# A nanobody against a staphylococcal DUF3168 protein

The surface this binder covers is mostly β-strand, bordered by loops and a stretch of helix, and it mixes aromatic rings and methionines with polar side chains. It belongs to a DUF3168 domain-containing protein from Staphylococcus, and the sequence here may be just one domain of that protein.

Target sequence: MQSAQFQLFNYIFKQVSALGVPVITMRDYHDDVPYPFVMIQSMTDDEHKATFDSYTGRPSATLHIWGLDDDRGAHDALYMQVHNILSDDIALDGYTLFNAQINTNVSDNDTTEQTLIHTTINVEYDAH

Starting nanobody: DVQLVESGGGLVQPGGSLRLSCAYSGSIYVIFGMDWYRQAPGKERELVAGIRIDDGSGADSTNYADSVKGRFTISRDSAKNTVYLQMNSLKPEDTAVYYCNAFLMSRGKLAKYWGQGTQVTVSS

Predicted starting complex, target first:
Amino acid sequence: MQSAQFQLFNYIFKQVSALGVPVITMRDYHDDVPYPFVMIQSMTDDEHKATFDSYTGRPSATLHIWGLDDDRGAHDALYMQVHNILSDDIALDGYTLFNAQINTNVSDNDTTEQTLIHTTINVEYDAH
Amino acid sequence: DVQLVESGGGLVQPGGSLRLSCAYSGSIYVIFGMDWYRQAPGKERELVAGIRIDDGSGADSTNYADSVKGRFTISRDSAKNTVYLQMNSLKPEDTAVYYCNAFLMSRGKLAKYWGQGTQVTVSS
């Protein structure tokens, strides 16, 4: 049986990929990725294994949405789709995740040739 | 131009200590993680330690190869744009070229970058 944290990662990967945008992780990055895309940052995605979040029984994830500033409406629409996915209660194998606590930060302006919109989403769940 | 520069290598006796530094510079929007790898002559490059950098709301997290747990500590000083590898209780088996690696966003491109390496030699 896989951990709730690992199952949450796989769930998010599948649901966000179904939106039709590229989804990447640190481990699976292979090529230049066209905008817009989503990156899932996970404590179990790489050789990084220690996390006190998993210790408390509160599975968590951090996602990044990257887009060009030439279509802010499309960026917002993608954000809303991802937010809806994260907001639902999640039935995993041996766990139910609920009471999603979502924090979002949006920033713009890259330092050089083009402006990027970067949305960071942090989510934590209760589990039973 | 993103650059990673390792320093702090050298010759040390068994049981000694060294601290490696990896200074990063250039047009860096955000760093997601930095790792130390090592490669001994005739061997494959192997992960030694990693740090995941969470600038959202979480604390940094670390991980270590089993062969170095309890002896090596990875840390960072964001004010100095530097990641450190504190190596204690060094053994001849730790002899290798040590490389730092970073996964970061620069100028709209997400990529992994490598330093040129620093030699660590543990010999009596």
């Amino acid at each position: 049986m896989q951990s709730a944290q690992f199952q949450l990662f796989n769930y998010i990967f599948k649901q966000v990929s179904a939106l039709g945008v590229p989804v990447i992780t640190m481990r699976d990055y292979h090529d230049d990725v066209p905008y817009p895309f989503v990156m899932i940052q996970s404590m179990t995605d790489d050789e990084h294994k220690a996390t006190f979040d998993s210790y408390t029984g509160r599975p968590s994830a951090t996602l990044h949405i990257w887009g060009l500033d030439d279509d802010r409406g499309a960026h917002d629409a993608l954000y809303m789709q991802v937010h809806n996915i994260l907001s639902d209660d999640i039935a995993l194998d041996g766990y139910t995740l609920f009471n999603a606590q979502i924090n979002t930060n949006v920033s713009d302006n890259d330092t050089t040739e083009q402006t990027l919109i970067h949305t960071t989403i942090n989510v934590e769940y209760d589990a039973h | 131009d993103v650059q990673l520069v390792e320093s702090g290598g050298g010759l040390v006796q068994p049981g000694g200590s060294l601290r490696l530094s990896c200074a990063y510079s250039g047009s860096i929007y955000v760093i997601f993680g930095m790792d130390w790898y090592r490669q001994a002559p005739g061997k494959e490059r192997e992960l030694v330690a990693g740090i995941r950098i969470d600038d959202g709301s979480g604390a940094d997290s670390t991980n270590y190869a089993d062969s170095v747990k309890g002896r090596f500590t990875i840390s960072r000083d964001s004010a100095k744009n530097t990641v450190y590898l504190q190596m204690n209780s060094l053994k001849p088996e730790d002899t290798a070229v040590y490389y730092c690696n970073a996964f970061l966003m620069s100028r709209g491109k997400l990529a992994k970058y490598w330093g040129q390496g620093t030699q660590v030699t543990v010999s009596s």

Residues are numbered sequentially along each chain, not by an antibody scheme. Every structure and every change in binding here is computed, not measured. Each step makes one substitution in the current lead, the best design so far, and is compared with it.

## The CDR1 and CDR3 loops

Q: Would the binder be expected to bind better or worse after D35Q?

A: Worse, apparently. Binder D35, in CDR1, has no steady contact with the target in the starting model, and with the longer, neutral glutamine the complex cannot be modelled reliably. The contacts do not explain this, though the aspartate's charge or small size may help support the surrounding loops. The starting design remains the lead.

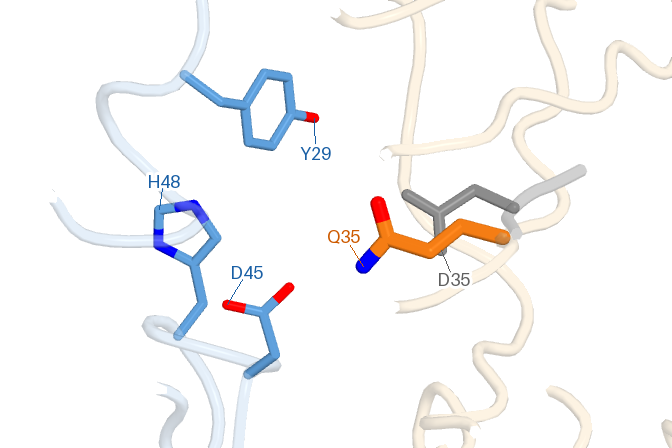
Binder D35Q near target Y29, D45 and H48, with the old side chain in gray, the new one in orange and the target's residues in blue. Throughout, dashed lines are the polar contacts of just the one model drawn; the text goes by what most predictions agree on, which may be fewer bonds.

Q: Is the G108W variant predicted to bind the target more tightly than the current lead does?

A: No, about as tightly. Binder G108, in CDR3, hydrogen-bonds through its backbone to target Y35, whereas tryptophan only grazes that residue and the binder shifts position. Binder Y29 loses its hydrogen bond and packing with target H118 but reaches L116. Binder F32 trades target H64 for M26, and binder M105 picks up target Y35. The gains and losses seem to cancel, and the substitution is not kept.

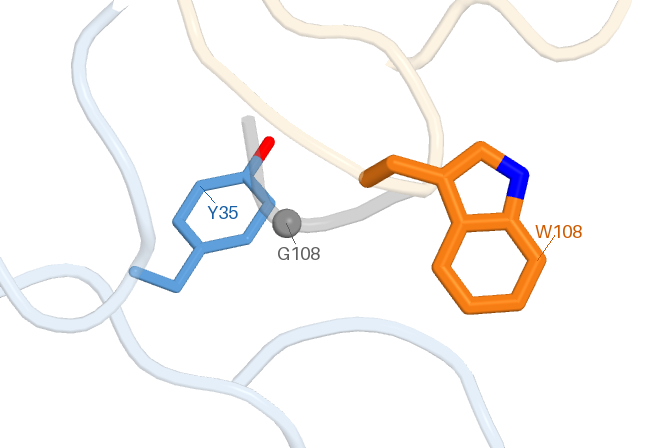
Binder G108W beside target Y35, with the old binder laid onto the new pose.

Q: A basic question, but what does Y29H do to predicted affinity for the target?

A: It reduces it. Binder Y29, in CDR1, rests against target W66 and H118 and hydrogen-bonds to target S107 and H118. The histidine variant has no dependable placement. Histidine is also aromatic and can form hydrogen bonds, but its smaller ring probably cannot provide both the packing and the reach of tyrosine. The lead keeps Y29.

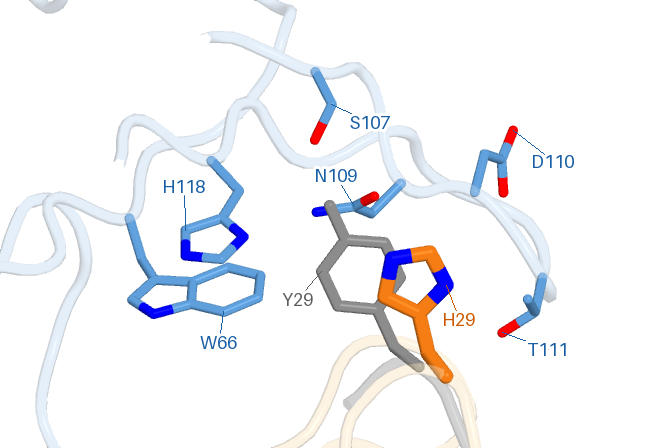
Binder Y29H among target W66, S107, N109, D110, T111 and H118.

## CDR3 and the patch around target Y29

Q: How would you describe the impact of L110N on modelled binding?

A: Negative, most likely. Binder L110 lies against target I24 and Y29, and its backbone hydrogen-bonds to that same tyrosine. With asparagine, no clear binding mode emerges. Asparagine branches much as leucine does, but it probably suits these nonpolar neighbours poorly, because its amide gives up water without an obvious partner in return. The substitution is dropped.

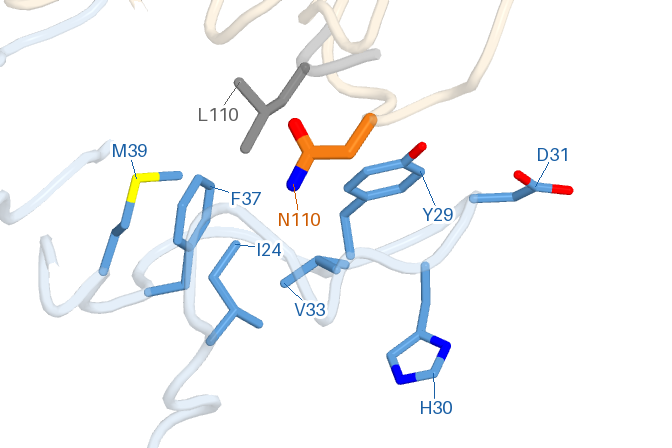
Binder L110N with target I24, Y29, H30, D31, V33, F37 and M39.

Q: Suppose L110Q were introduced into the binder. What would be expected of its binding?

A: It would probably weaken. Glutamine reaches one carbon farther than asparagine, yet this complex is also too uncertain to interpret. Extra length apparently does not make an amide a substitute for leucine against target I24 and Y29. The lead is unchanged.

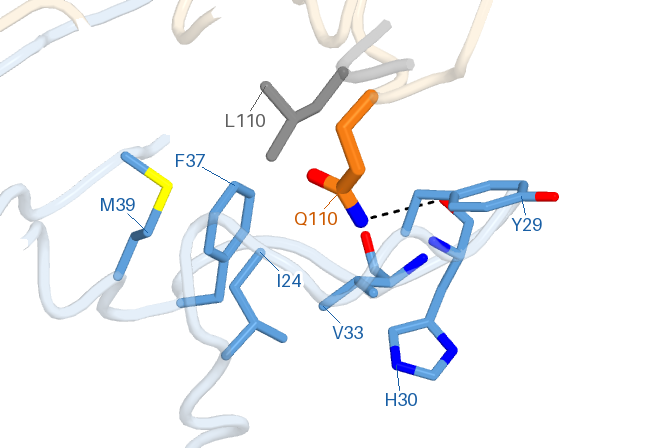
Binder L110Q with target I24, Y29, H30, V33, F37 and M39.

Q: Is binding predicted to be better or worse after L110I?

A: Worse, it seems. Isoleucine matches leucine in size and oiliness, but the variant finds no convincing position on the target. It branches closer to the backbone, which could disturb the fit against target I24 and Y29 or the backbone hydrogen bond. Together, the three replacements suggest that this site needs leucine's shape as well as its nonpolar character, and L110 stays.

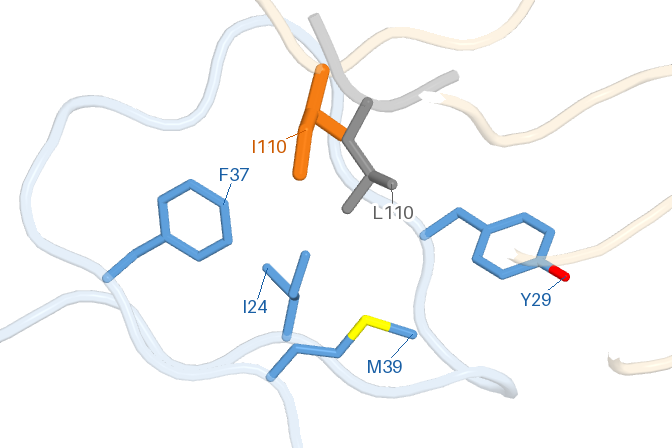
Binder L110I with target I24, Y29, F37 and M39.

Q: Does the F103S variant bind more tightly than the current lead in the prediction?

A: No, less tightly. Binder F103, in CDR3, sets its ring against target M26, Y29 and M39. Flexible methionines and a tyrosine make good partners for an aromatic ring. Serine, for which the modelled arrangement is unreliable, would presumably leave a gap in this hydrophobic cluster. F103 is retained.

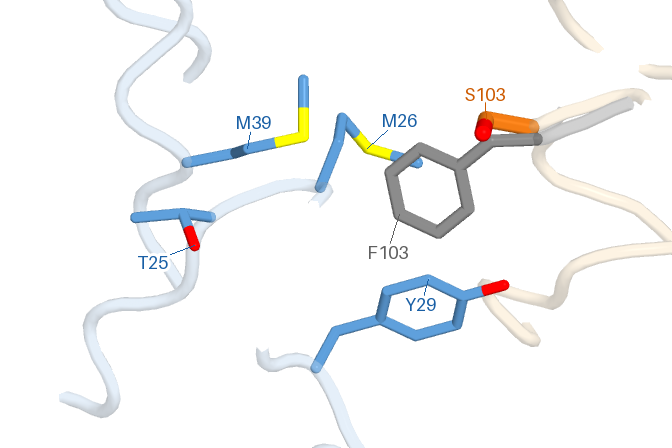
Binder F103S with target T25, M26, Y29 and M39.

## Loop positions near target W66, T111 and Y29

Q: What does Y29G do to the binder's computed affinity?

A: It lowers it. Glycine removes the whole side chain with which binder Y29 meets target W66, S107 and H118, and it may also loosen CDR1. As with histidine, no trustworthy complex results, which fits a need for tyrosine's ring and hydroxyl. The substitution is set aside.

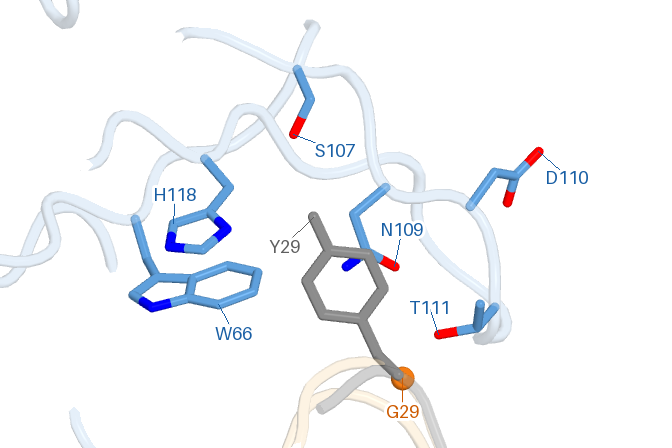
Binder Y29G among target W66, S107, N109, D110, T111 and H118.

Q: What is the predicted impact of S27K on binding?

A: Most likely negative. Binder S27, in CDR1, only brushes target T111, yet with lysine the binder's placement becomes uncertain. So faint a contact does not account for the result, although a long, charged side chain might crowd the loop next to binder Y29. Serine stays.

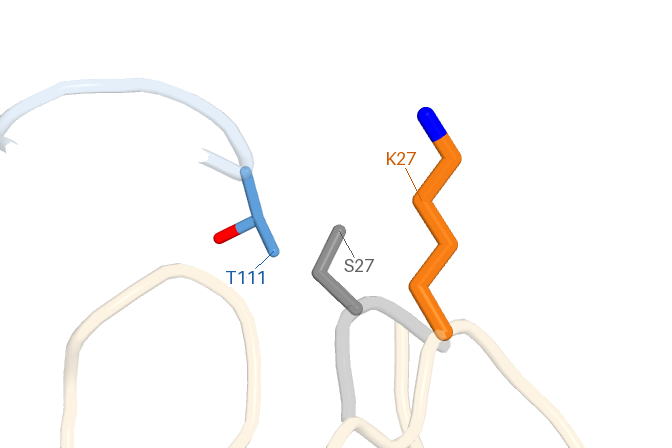
Binder S27K near target T111.

Q: Suppose the binder carried A111I. What would happen to its modelled binding?

A: It would probably weaken. Binder A111, in CDR3, makes only glancing contact with target Y29, and the isoleucine variant does not settle into a credible complex. Its bulk and branching may disturb the neighbouring binder residues L110 and K112, both of which hydrogen-bond to the target. The starting design is still the lead.

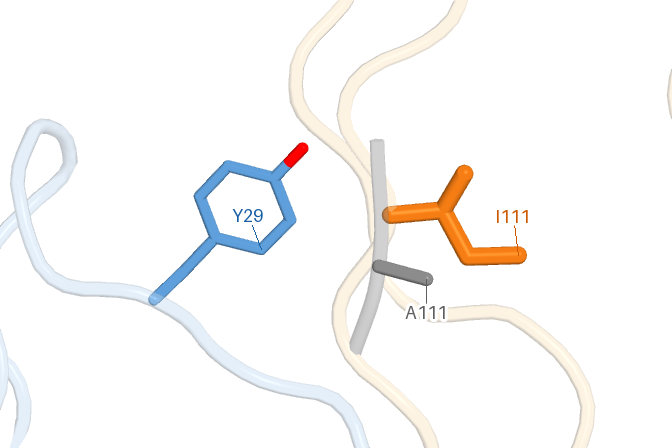
Binder A111I near target Y29.

## CDR2 and the strands around target T62

Q: Would the binder be expected to bind better or worse after G56A?

A: Better. Binder G56, in CDR2, just skims target N122, while alanine lightly touches target T62, T120 and N122. The binder also shifts, so that its D54 now lies against target Q41 and T62 and hydrogen-bonds to T62. Since the methyl group's own contacts are slight, the benefit may come from stiffening the loop in a shape that presents D54 to the target. The G56A variant becomes the current lead.

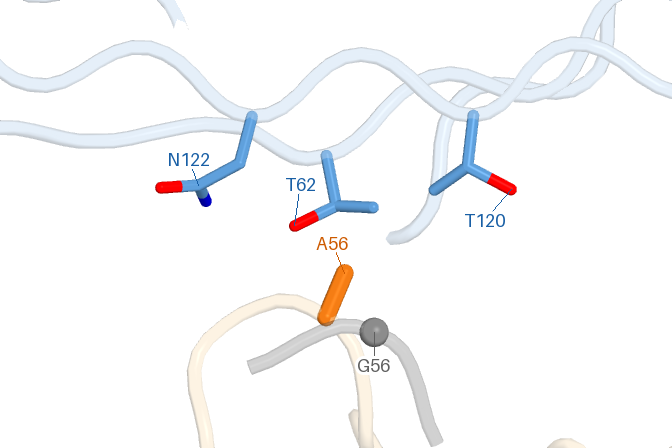
Binder G56A with target T62, T120 and N122.

Q: Is the D54N variant predicted to bind more tightly than the current lead?

A: Yes, more tightly. Asparagine keeps the aspartate's packing against target Q41 and T62 and its hydrogen bond to T62. Elsewhere, binder S61 loses a hydrogen bond to the backbone of target M43, so the contacts alone do not explain the gain. A neutral amide may cost less to shield from water than a carboxylate between these uncharged neighbours. D54N joins G56A in the lead.

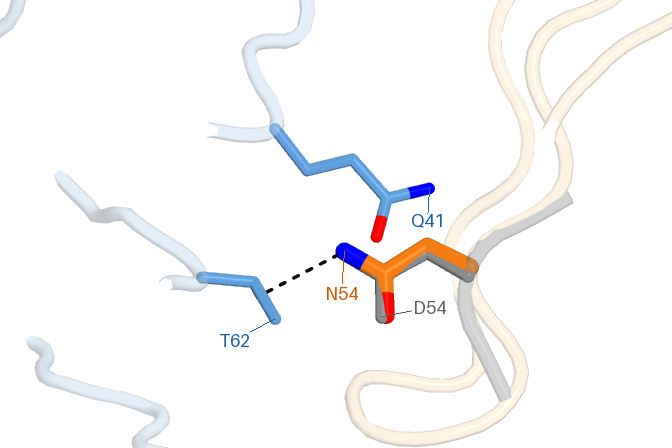
Binder D54N with target Q41 and T62.

## Around target W66

Q: What does M105L do to predicted affinity for the target?

A: It reduces it sharply. Binder M105, in CDR3, leans on target W66, and with leucine the complex can no longer be placed with confidence. Both side chains are hydrophobic, but methionine is unbranched and flexible, and its sulfur interacts well with aromatic rings. The shorter, forked leucine probably cannot fit the tryptophan in the same way. The lead keeps M105.

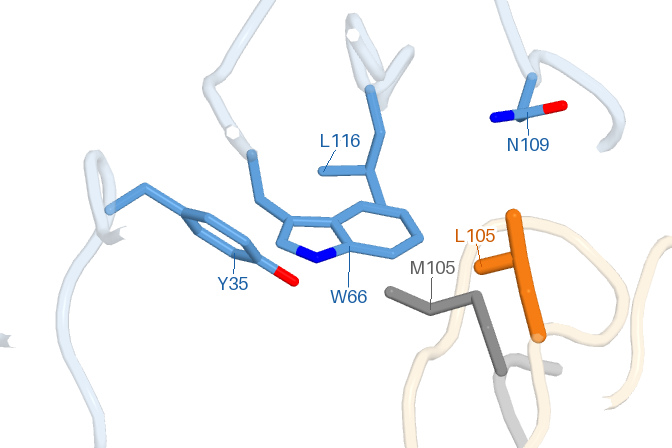
Binder M105L with target Y35, W66, N109 and L116.

Q: How would you describe the impact of Y29D on computed binding?

A: Strongly negative, most likely. In the current lead, binder Y29 nestles against target W66, N109 and H118 and hydrogen-bonds to target S107 and H118. Aspartate offers a short, charged side chain instead, and its binding mode is left unresolved. Like histidine and glycine, it presumably lacks the size and reach this site needs. Tyrosine stays.

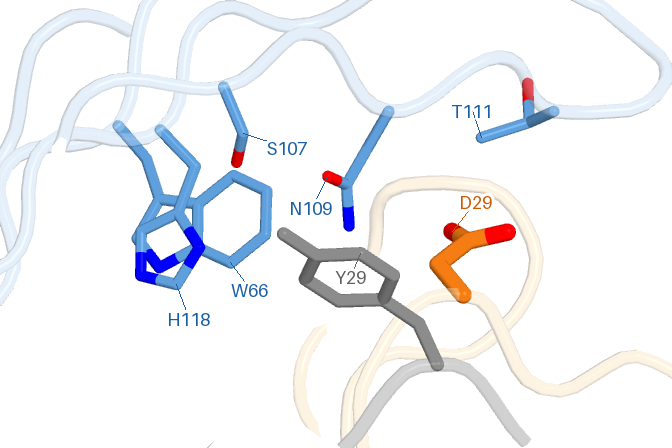
Binder Y29D among target W66, S107, N109, T111 and H118.

## CDR2 beside target M26 and D45

Q: Suppose R52E were introduced. What would happen to predicted binding?

A: It would likely improve. Binder R52, in CDR2, touches target M26 and forms a salt bridge with target D45. Glutamate gives up that bridge, keeps the M26 contact and adds one with target Q41 as the binder shifts. The shorter side chain may let CDR2 sit more comfortably, but the contacts do not fully explain why reversing the charge helps. R52E is carried forward.

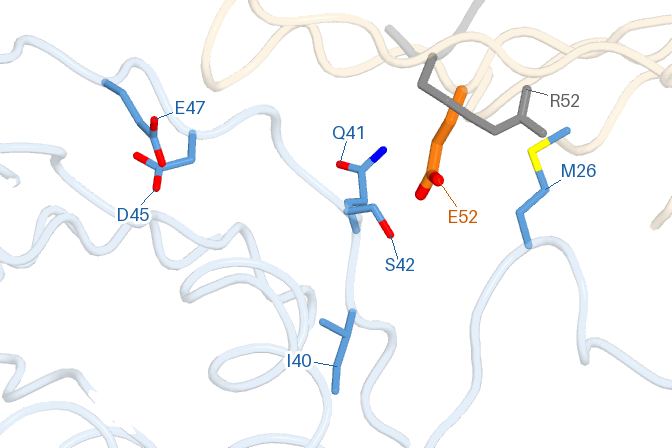
Binder R52E with target M26, I40, Q41, S42, D45 and E47.

## The whole interface

The best design overall carries R52E, D54N and G56A, all in CDR2. It is predicted to bind far better than the starting nanobody, and its interface is modelled with moderate confidence.

Final design: DVQLVESGGGLVQPGGSLRLSCAYSGSIYVIFGMDWYRQAPGKERELVAGIEINDASGADSTNYADSVKGRFTISRDSAKNTVYLQMNSLKPEDTAVYYCNAFLMSRGKLAKYWGQGTQVTVSS

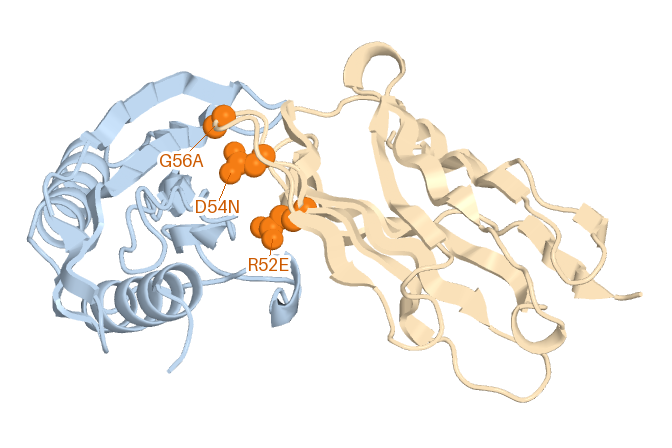
The whole final complex, with the target in pale blue, the binder in pale orange and the side chains that differ from the start as orange spheres.

The predictions favor a binder that holds two largely hydrophobic patches. Around target W66, they favor tyrosine at binder 29, which also hydrogen-bonds to target S107 and H118, and methionine at 105, with binder V30 and F32 alongside. Around target M26, Y29, F37 and M39, they favor phenylalanine at binder 103 and leucine at 110. Aspartate is also preferred to glutamine at binder 35, where in the final model it forms a salt bridge with target R27.

In CDR2, facing target Q41 and T62, the predictions favor alanine at binder 56, a neutral amide at 54 and glutamate at 52, each tested on top of the one before. That pattern points to local fit more than to any simple rule about charge.

They disfavor smaller or more polar replacements for the anchoring side chains, and even the conservative-looking L110I and M105L. Lysine at binder 27 and isoleucine at 111 are also best avoided, while tryptophan at 108 is tolerated but brings no predicted gain.